The target was group 1 truncated hemoglobin from bacteria.

Target sequence: MAEQTLYERLGGTYGIGGAVDVLVDRLFANVSVNANEGVHAHHGDPANAPGYKFLVTAWTIEATGGPKCYPGQDMTKAHDQLAITSDQFDAVAFEIAATLNFLGVPGPEHREFMEIIESYRSQVVQA

Starting nanobody, numbered sequentially along the chain: QVQLQESGGGLVQPGGSLRLSCAASGTVFKYDDMGWYRQAPGKERELVASITMYGDTDYAESVEGRFTISRDNVKNTLYLQMNSLKPEDTAMYYCRDENDKSWGQGTQVTVSS

In silico complex, binder last:
Amino acid sequence: MAEQTLYERLGGTYGIGGAVDVLVDRLFANVSVNANEGVHAHHGDPANAPGYKFLVTAWTIEATGGPKCYPGQDMTKAHDQLAITSDQFDAVAFEIAATLNFLGVPGPEHREFMEIIESYRSQVVQA
Amino acid sequence: QVQLQESGGGLVQPGGSLRLSCAASGTVFKYDDMGWYRQAPGKERELVASITMYGDTDYAESVEGRFTISRDNVKNTLYLQMNSLKPEDTAMYYCRDENDKSWGQGTQVTVSS
């Protein structure tokens, strides 16, 4: 039996796009995520939502083993002006995990995706 | 694969206390919802207490006020503090990862005079 990528198991481009649509709406509404002033400036404006959904979808496709399509900055540069703490990283990661639960993502895919997210902590956290 | 190992069970007199531990590996523990269950001989396994990744807890009515579930995300360990133990608390106690639906092997708690 051929082993599928996490990208394929999450439903490929359309599955990931649908999941990210839900996630970004939840992130924009999350008080704990928006407690960082730099994050709030980006997330507090609904006009930014389509761009964030595109970038997060493209990033997720690539990070899970799909096509190389992410056109944004690497995670270090994307976050270097935000002074993200480990607790603030946790707030985003918890919302991601909660969104996966809400969408009914099976245990193995949930665990694998959260392992990817956690692997980026050192690139994102500055404080 | 999530691996769960319970410990801390034993024989205790009514009114006594025990603290159960569950060591978790094979997952990023802090993102998982967790639970303690128990099964007495001839009975179905029942939920005793649960704790979400956010730390929100819930308890079976039969143990509320006597048992406390907690987690240590640094040590990747789930706990169950059991106070005021009664003979009806006698059971095999199991740790469960609610996301992966994995079980530990269990630890026996026996409350007897």

All structures and binding outcomes below were predicted by computation, not measured.

## Step 1: T27Y

Binder T27, in CDR1, rested against target R111. T27Y was expected to weaken binding relative to the starting design, which remained the template. The tyrosine also lay against R111, so the contacts did not explain the loss.

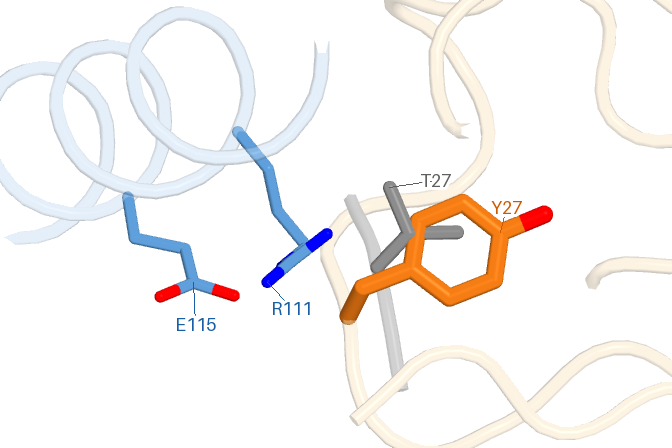
T27Y near target R111 and E115, with the old side chain gray, the new one orange and target residues blue. Here and below, any dashes link polar atoms that lie close in one sampled model; a bond that most other predictions lack is treated as absent in the text.

## Step 2: K30Y and Y31D

Binder K30 formed salt bridges with target D90 and E118, close to the like-charged R121. Binder Y31 lay against target A93, F94, A97 and M114 and hydrogen-bonded to E118. With K30Y and Y31D swapped in, the nanobody ended up a far weaker predicted binder. It could not be placed reliably, and lost charge pairing, lost aromatic packing or both may have been responsible.

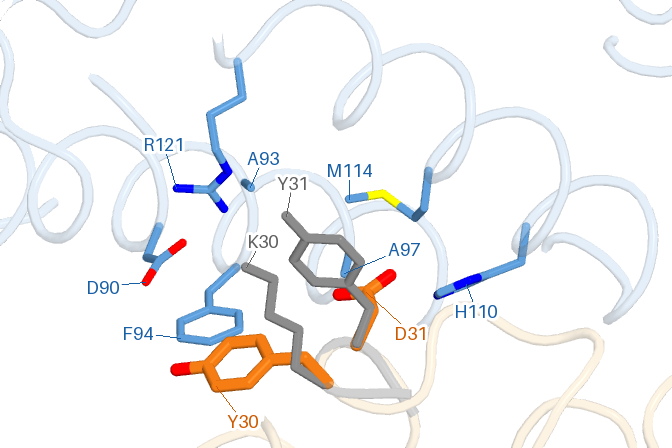
K30Y and Y31D laid onto the template pose, with target D90, F94, M114 and R121.

## Step 3: Y31E

Y31E alone replaced the binder ring covering target A93, F94, A97 and M114. With this edit, predicted binding was far poorer. No dependable complex emerged, probably because a carboxylate suited neither this nonpolar patch nor the neighboring target E118.

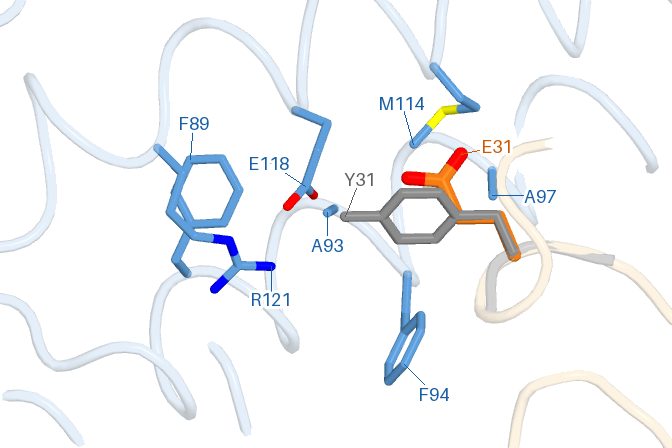
Y31E overlaid on the template pose, with target A93, F94, A97, M114 and E118.

## Step 4: Y54Q

Binder Y54, in CDR2, leaned on target F94 and hydrogen-bonded to its backbone. When Y54Q was introduced, the modelled complex was about as tight, and the template was kept. Glutamine only grazed target A98, while binder V2 gained contact with target R111. The tyrosine's interactions appeared dispensable.

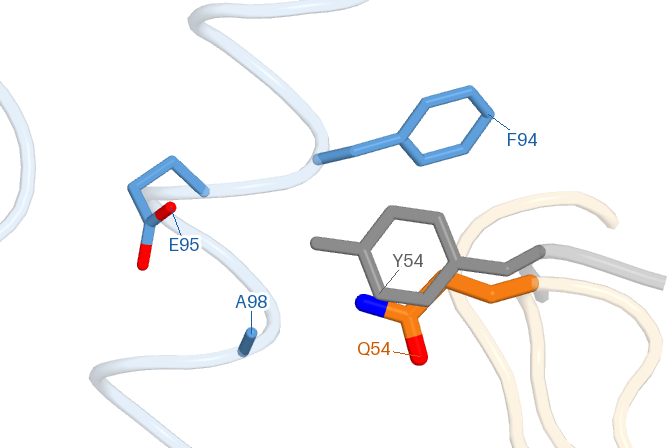
Y54Q beside target F94, E95 and A98.

## Step 5: K30R and Y54R

Binder K30 paired with target D90 and E118, and binder Y54 met target F94. Together, K30R and Y54R were expected to leave binding about as it was, and neither was retained. R30 kept the D90 bridge, still near target R121, but lost the one to E118. R54 brushed target F94, E95 and A98. Conserving the positive charge at position 30 may have sufficed.

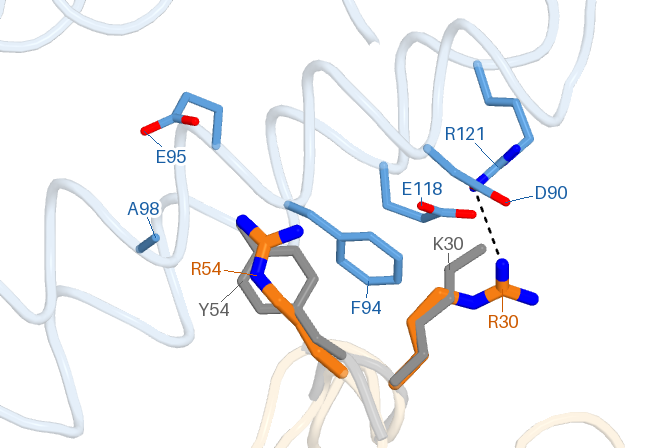
K30R and Y54R with target D90, F94, E95, A98, E118 and R121.

## Step 6: Y31E and M53F

Binder Y31 and M53 both contacted target F94 and A97, with M53 also reaching A98. Swapping in Y31E and M53F gave a far weaker predicted binder. Its position on the target was uncertain. Y31E had done similar damage alone, so the effect of M53F could not be separated.

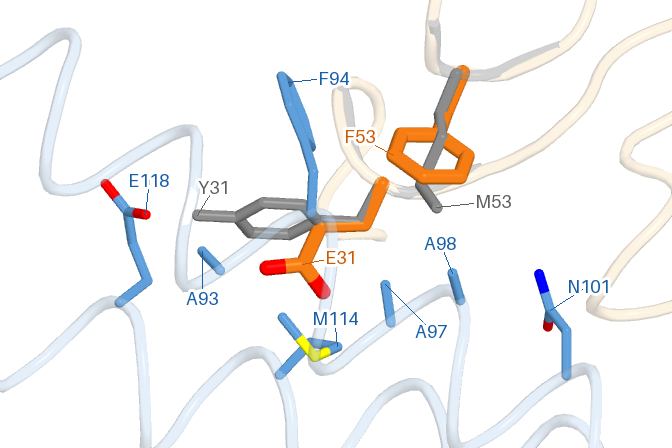
Y31E and M53F laid onto the template pose, with target F94, A97, A98 and M114.

## Step 7: G26D and Y31R

Binder G26 skimmed target R111 and E115, while binder Y31 occupied the nonpolar patch. If G26D and Y31R were made, binding was predicted to be much poorer. No reliable arrangement was found. Putting a charge on the patch was a plausible cause, although this step isolated neither edit.

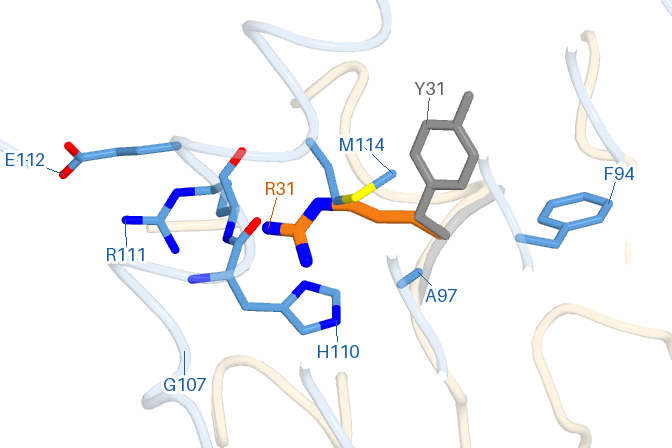
Y31R overlaid on the template pose, with target F94, A97, R111 and M114.

## Step 8: Y54K

Binder Y54 engaged target F94 through packing and a backbone hydrogen bond. When Y54K was introduced, computed binding was little different, and the template stood. Lysine made only glancing contact with target A98, again suggesting a tolerant position at the rim of the interface.

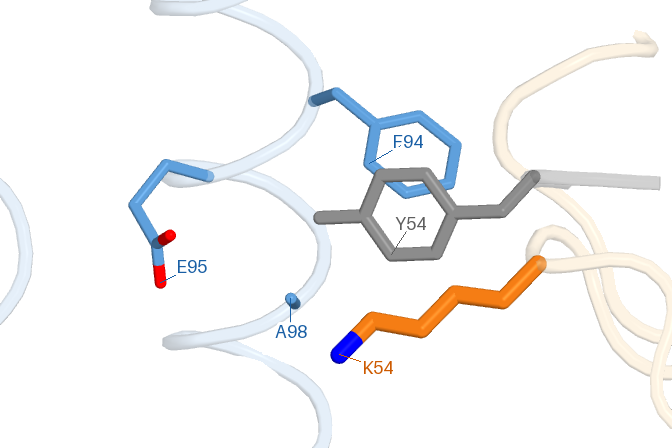
Y54K beside target F94, E95 and A98.

## Step 9: Y31R

Y31R alone replaced the binder tyrosine that spanned target A93, F94, A97 and M114 and bonded to E118. It was expected to weaken binding greatly. No credible complex was obtained. Although arginine could in principle pair with E118, it apparently could not stand in for the ring on a nonpolar surface.

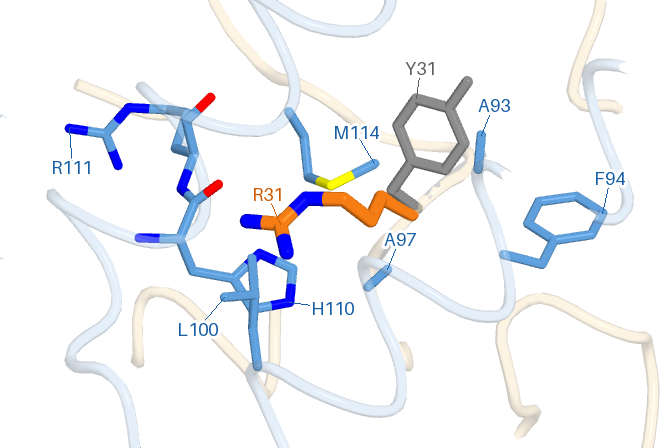
Y31R laid onto the template pose, with target A93, F94, A97 and M114.

## Step 10: M53F

Binder M53 nestled against target F94, A97 and A98. With only M53F swapped in, the nanobody ended up binding far more weakly in the prediction. It had no well-defined placement. Since both residues are hydrophobic, shape was the likelier problem: a rigid ring may not fit where flexible methionine did.

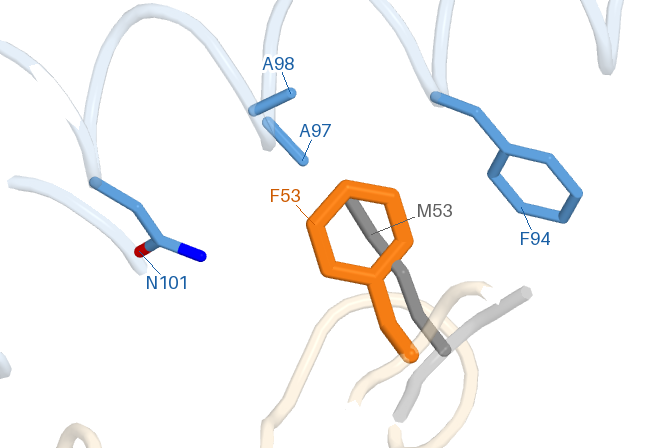
M53F with target F94, A97, A98 and N101.

## Step 11: Y54F and D100E

Binder Y54 touched target F94 and bonded to its backbone, and binder D100, in CDR3, formed a salt bridge with target R111. If Y54F and D100E were made, binding was predicted to be better, and this variant became the template.

F54 gave up the hydrogen bond but lay against target F94 and A98, while E100 kept the salt bridge. Binder Y31 gained packing with target E118, and binder T27 lost its contact with R111. A more nonpolar ring, a longer acidic side chain or both may have helped, but neither edit was tested alone.

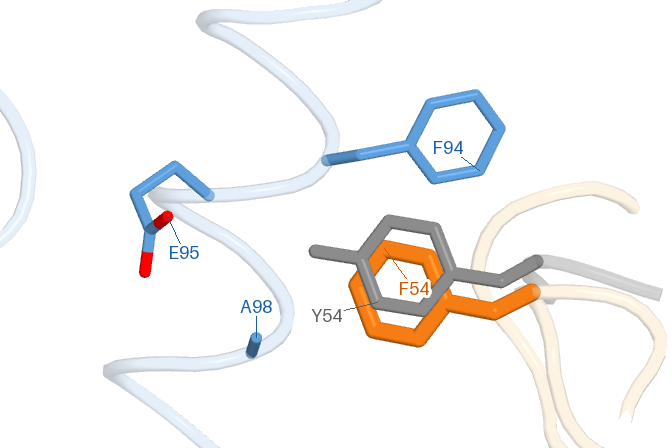
Y54F beside target F94, E95 and A98.

## Step 12: Y31F

Binder Y31 now contacted target A93, F94, A97, M114 and E118, hydrogen-bonding to the last. When Y31F was introduced, the modelled complex was weaker. Phenylalanine touched the same residues but lacked the bond to E118. The loss was milder than with charged replacements, suggesting that the ring anchored the binder and the hydroxyl added to its hold.

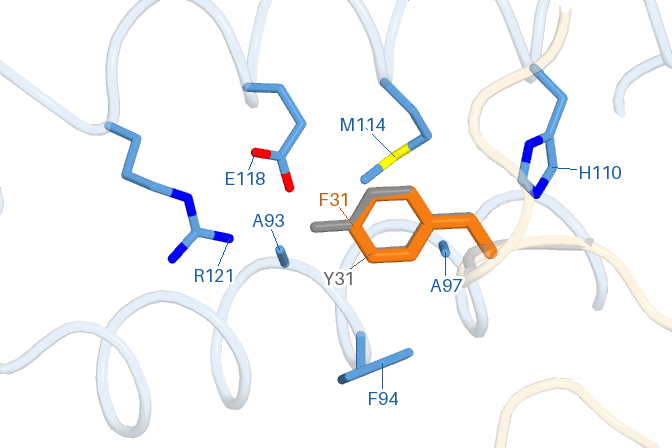
Y31F with target A93, F94, A97, M114 and E118.

## Step 13: Y31S and N99E

Binder Y31 covered the nonpolar patch, and binder N99 hydrogen-bonded to target N101. Y31S with N99E was expected to weaken binding severely. The nanobody could not be positioned with confidence. Serine was probably too small to cover the patch, though the new charge at position 99 may also have contributed.

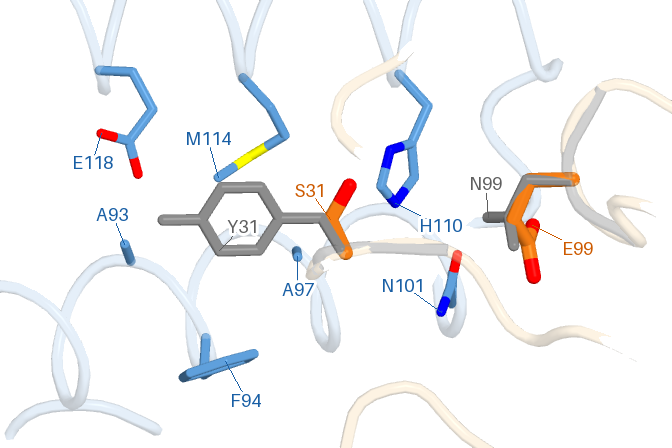
Y31S and N99E overlaid on the template pose, with target F94, A97, N101 and M114.

## Step 14: F54Y and N99Y

Binder F54 rested on target F94 and A98, and binder N99 bonded to target N101. Swapping in F54Y and N99Y left a far weaker predicted binder.

Y54 kept the packing and regained its bond to the F94 backbone. Y99 bonded to N101, pressed against it and target H110, and made a main-chain hydrogen bond with target G107. These contacts did not explain the loss. Because Y54 had been tolerated in the starting design, bulk at position 99 was the likelier cause, though it was not isolated.

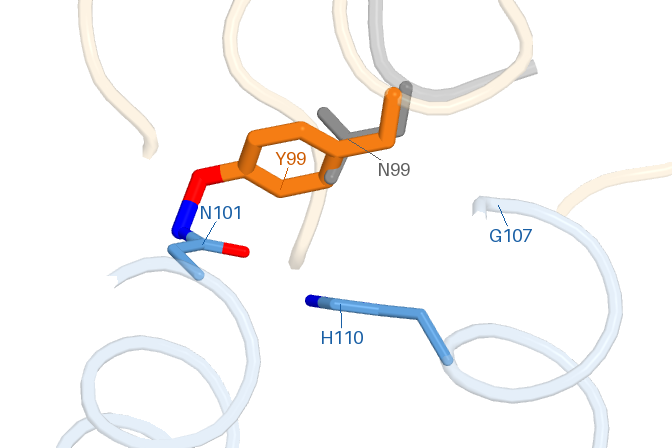
N99Y with target N101, G107 and H110.

## Step 15: G26N

Binder G26 only brushed target R111. If G26N was made, binding was expected to be better, and the edit was carried into the template. Asparagine settled against R111, and binder V28 gained contacts with target R111 and M114. Adding a side chain may have seated CDR1 more closely on this target helix.

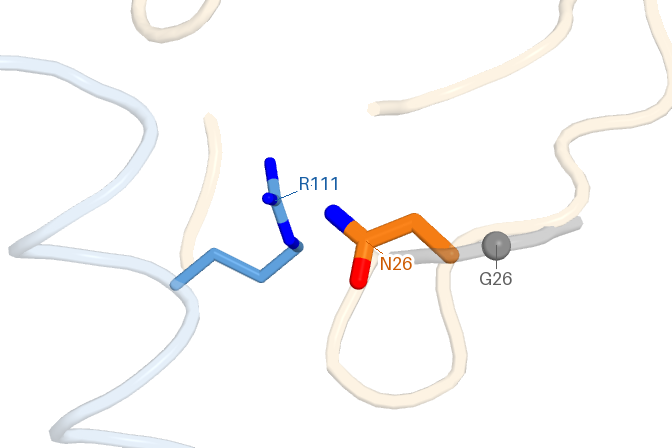
G26N beside target R111.

## Step 16: Y31R

In the updated template, binder Y31 still covered the nonpolar patch and bonded to target E118. When Y31R was introduced here, the predicted complex was far weaker. Again no trustworthy placement resulted, suggesting that the gains elsewhere could not make up for the missing ring.

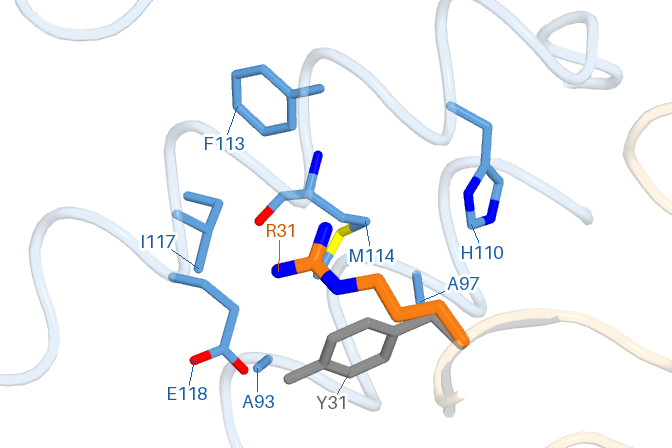
Y31R laid onto the template pose, with target A93, A97, M114 and E118.

## Step 17: M53F and E100Y

Binder M53 contacted target F94, A97 and A98, while binder E100 lay against target G107 and formed a salt bridge with R111. M53F with E100Y was expected to weaken binding greatly. The binding mode was unresolved. M53F had been very damaging alone, so any added cost of removing the acid was unknown.

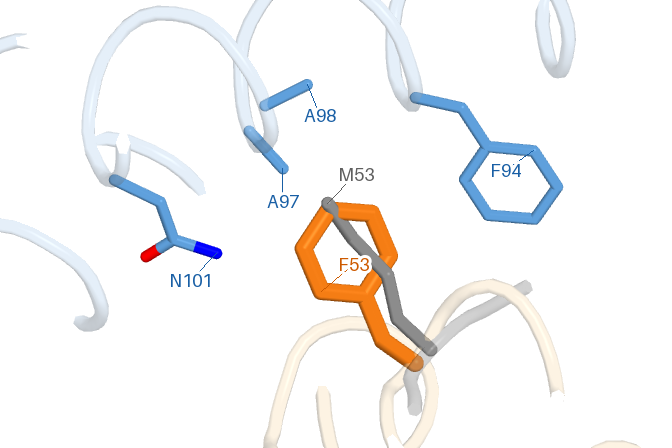
M53F among target F94, A97, A98 and N101.

## Final design and target preferences

The best design was that of step 15. It carried G26N, Y54F and D100E, had a confidently modelled interface, and was predicted to bind far better than the starting nanobody.

Final sequence: QVQLQESGGGLVQPGGSLRLSCAASNTVFKYDDMGWYRQAPGKERELVASITMFGDTDYAESVEGRFTISRDNVKNTLYLQMNSLKPEDTAMYYCRDENEKSWGQGTQVTVSS

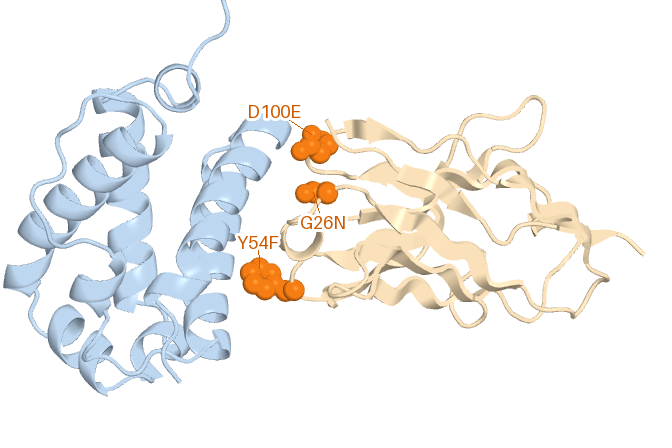
The final complex, with the target pale blue, the binder pale orange and side chains that differ from the start as orange spheres.

The predictions favored a binder that covered the helical surface formed by target A93, F94, A97, A98 and M114. Binder positions 31 and 53 appeared to carry this core. Position 31 did best as tyrosine, with its ring on the patch and its hydroxyl reaching target E118, and position 53 as flexible methionine.

Around the core, the favored design had a positive residue at binder position 30 facing target D90 and E118, and asparagine at 99 facing target N101. It met target R111 with asparagine at 26, valine at 28 and glutamate at 100. Binder position 54 tolerated polar and positive side chains, although the best design had phenylalanine. The predictions disfavored charge or loss of the ring at 31, phenylalanine at 53, tyrosine at 27 and, less certainly, a bulky residue at 99.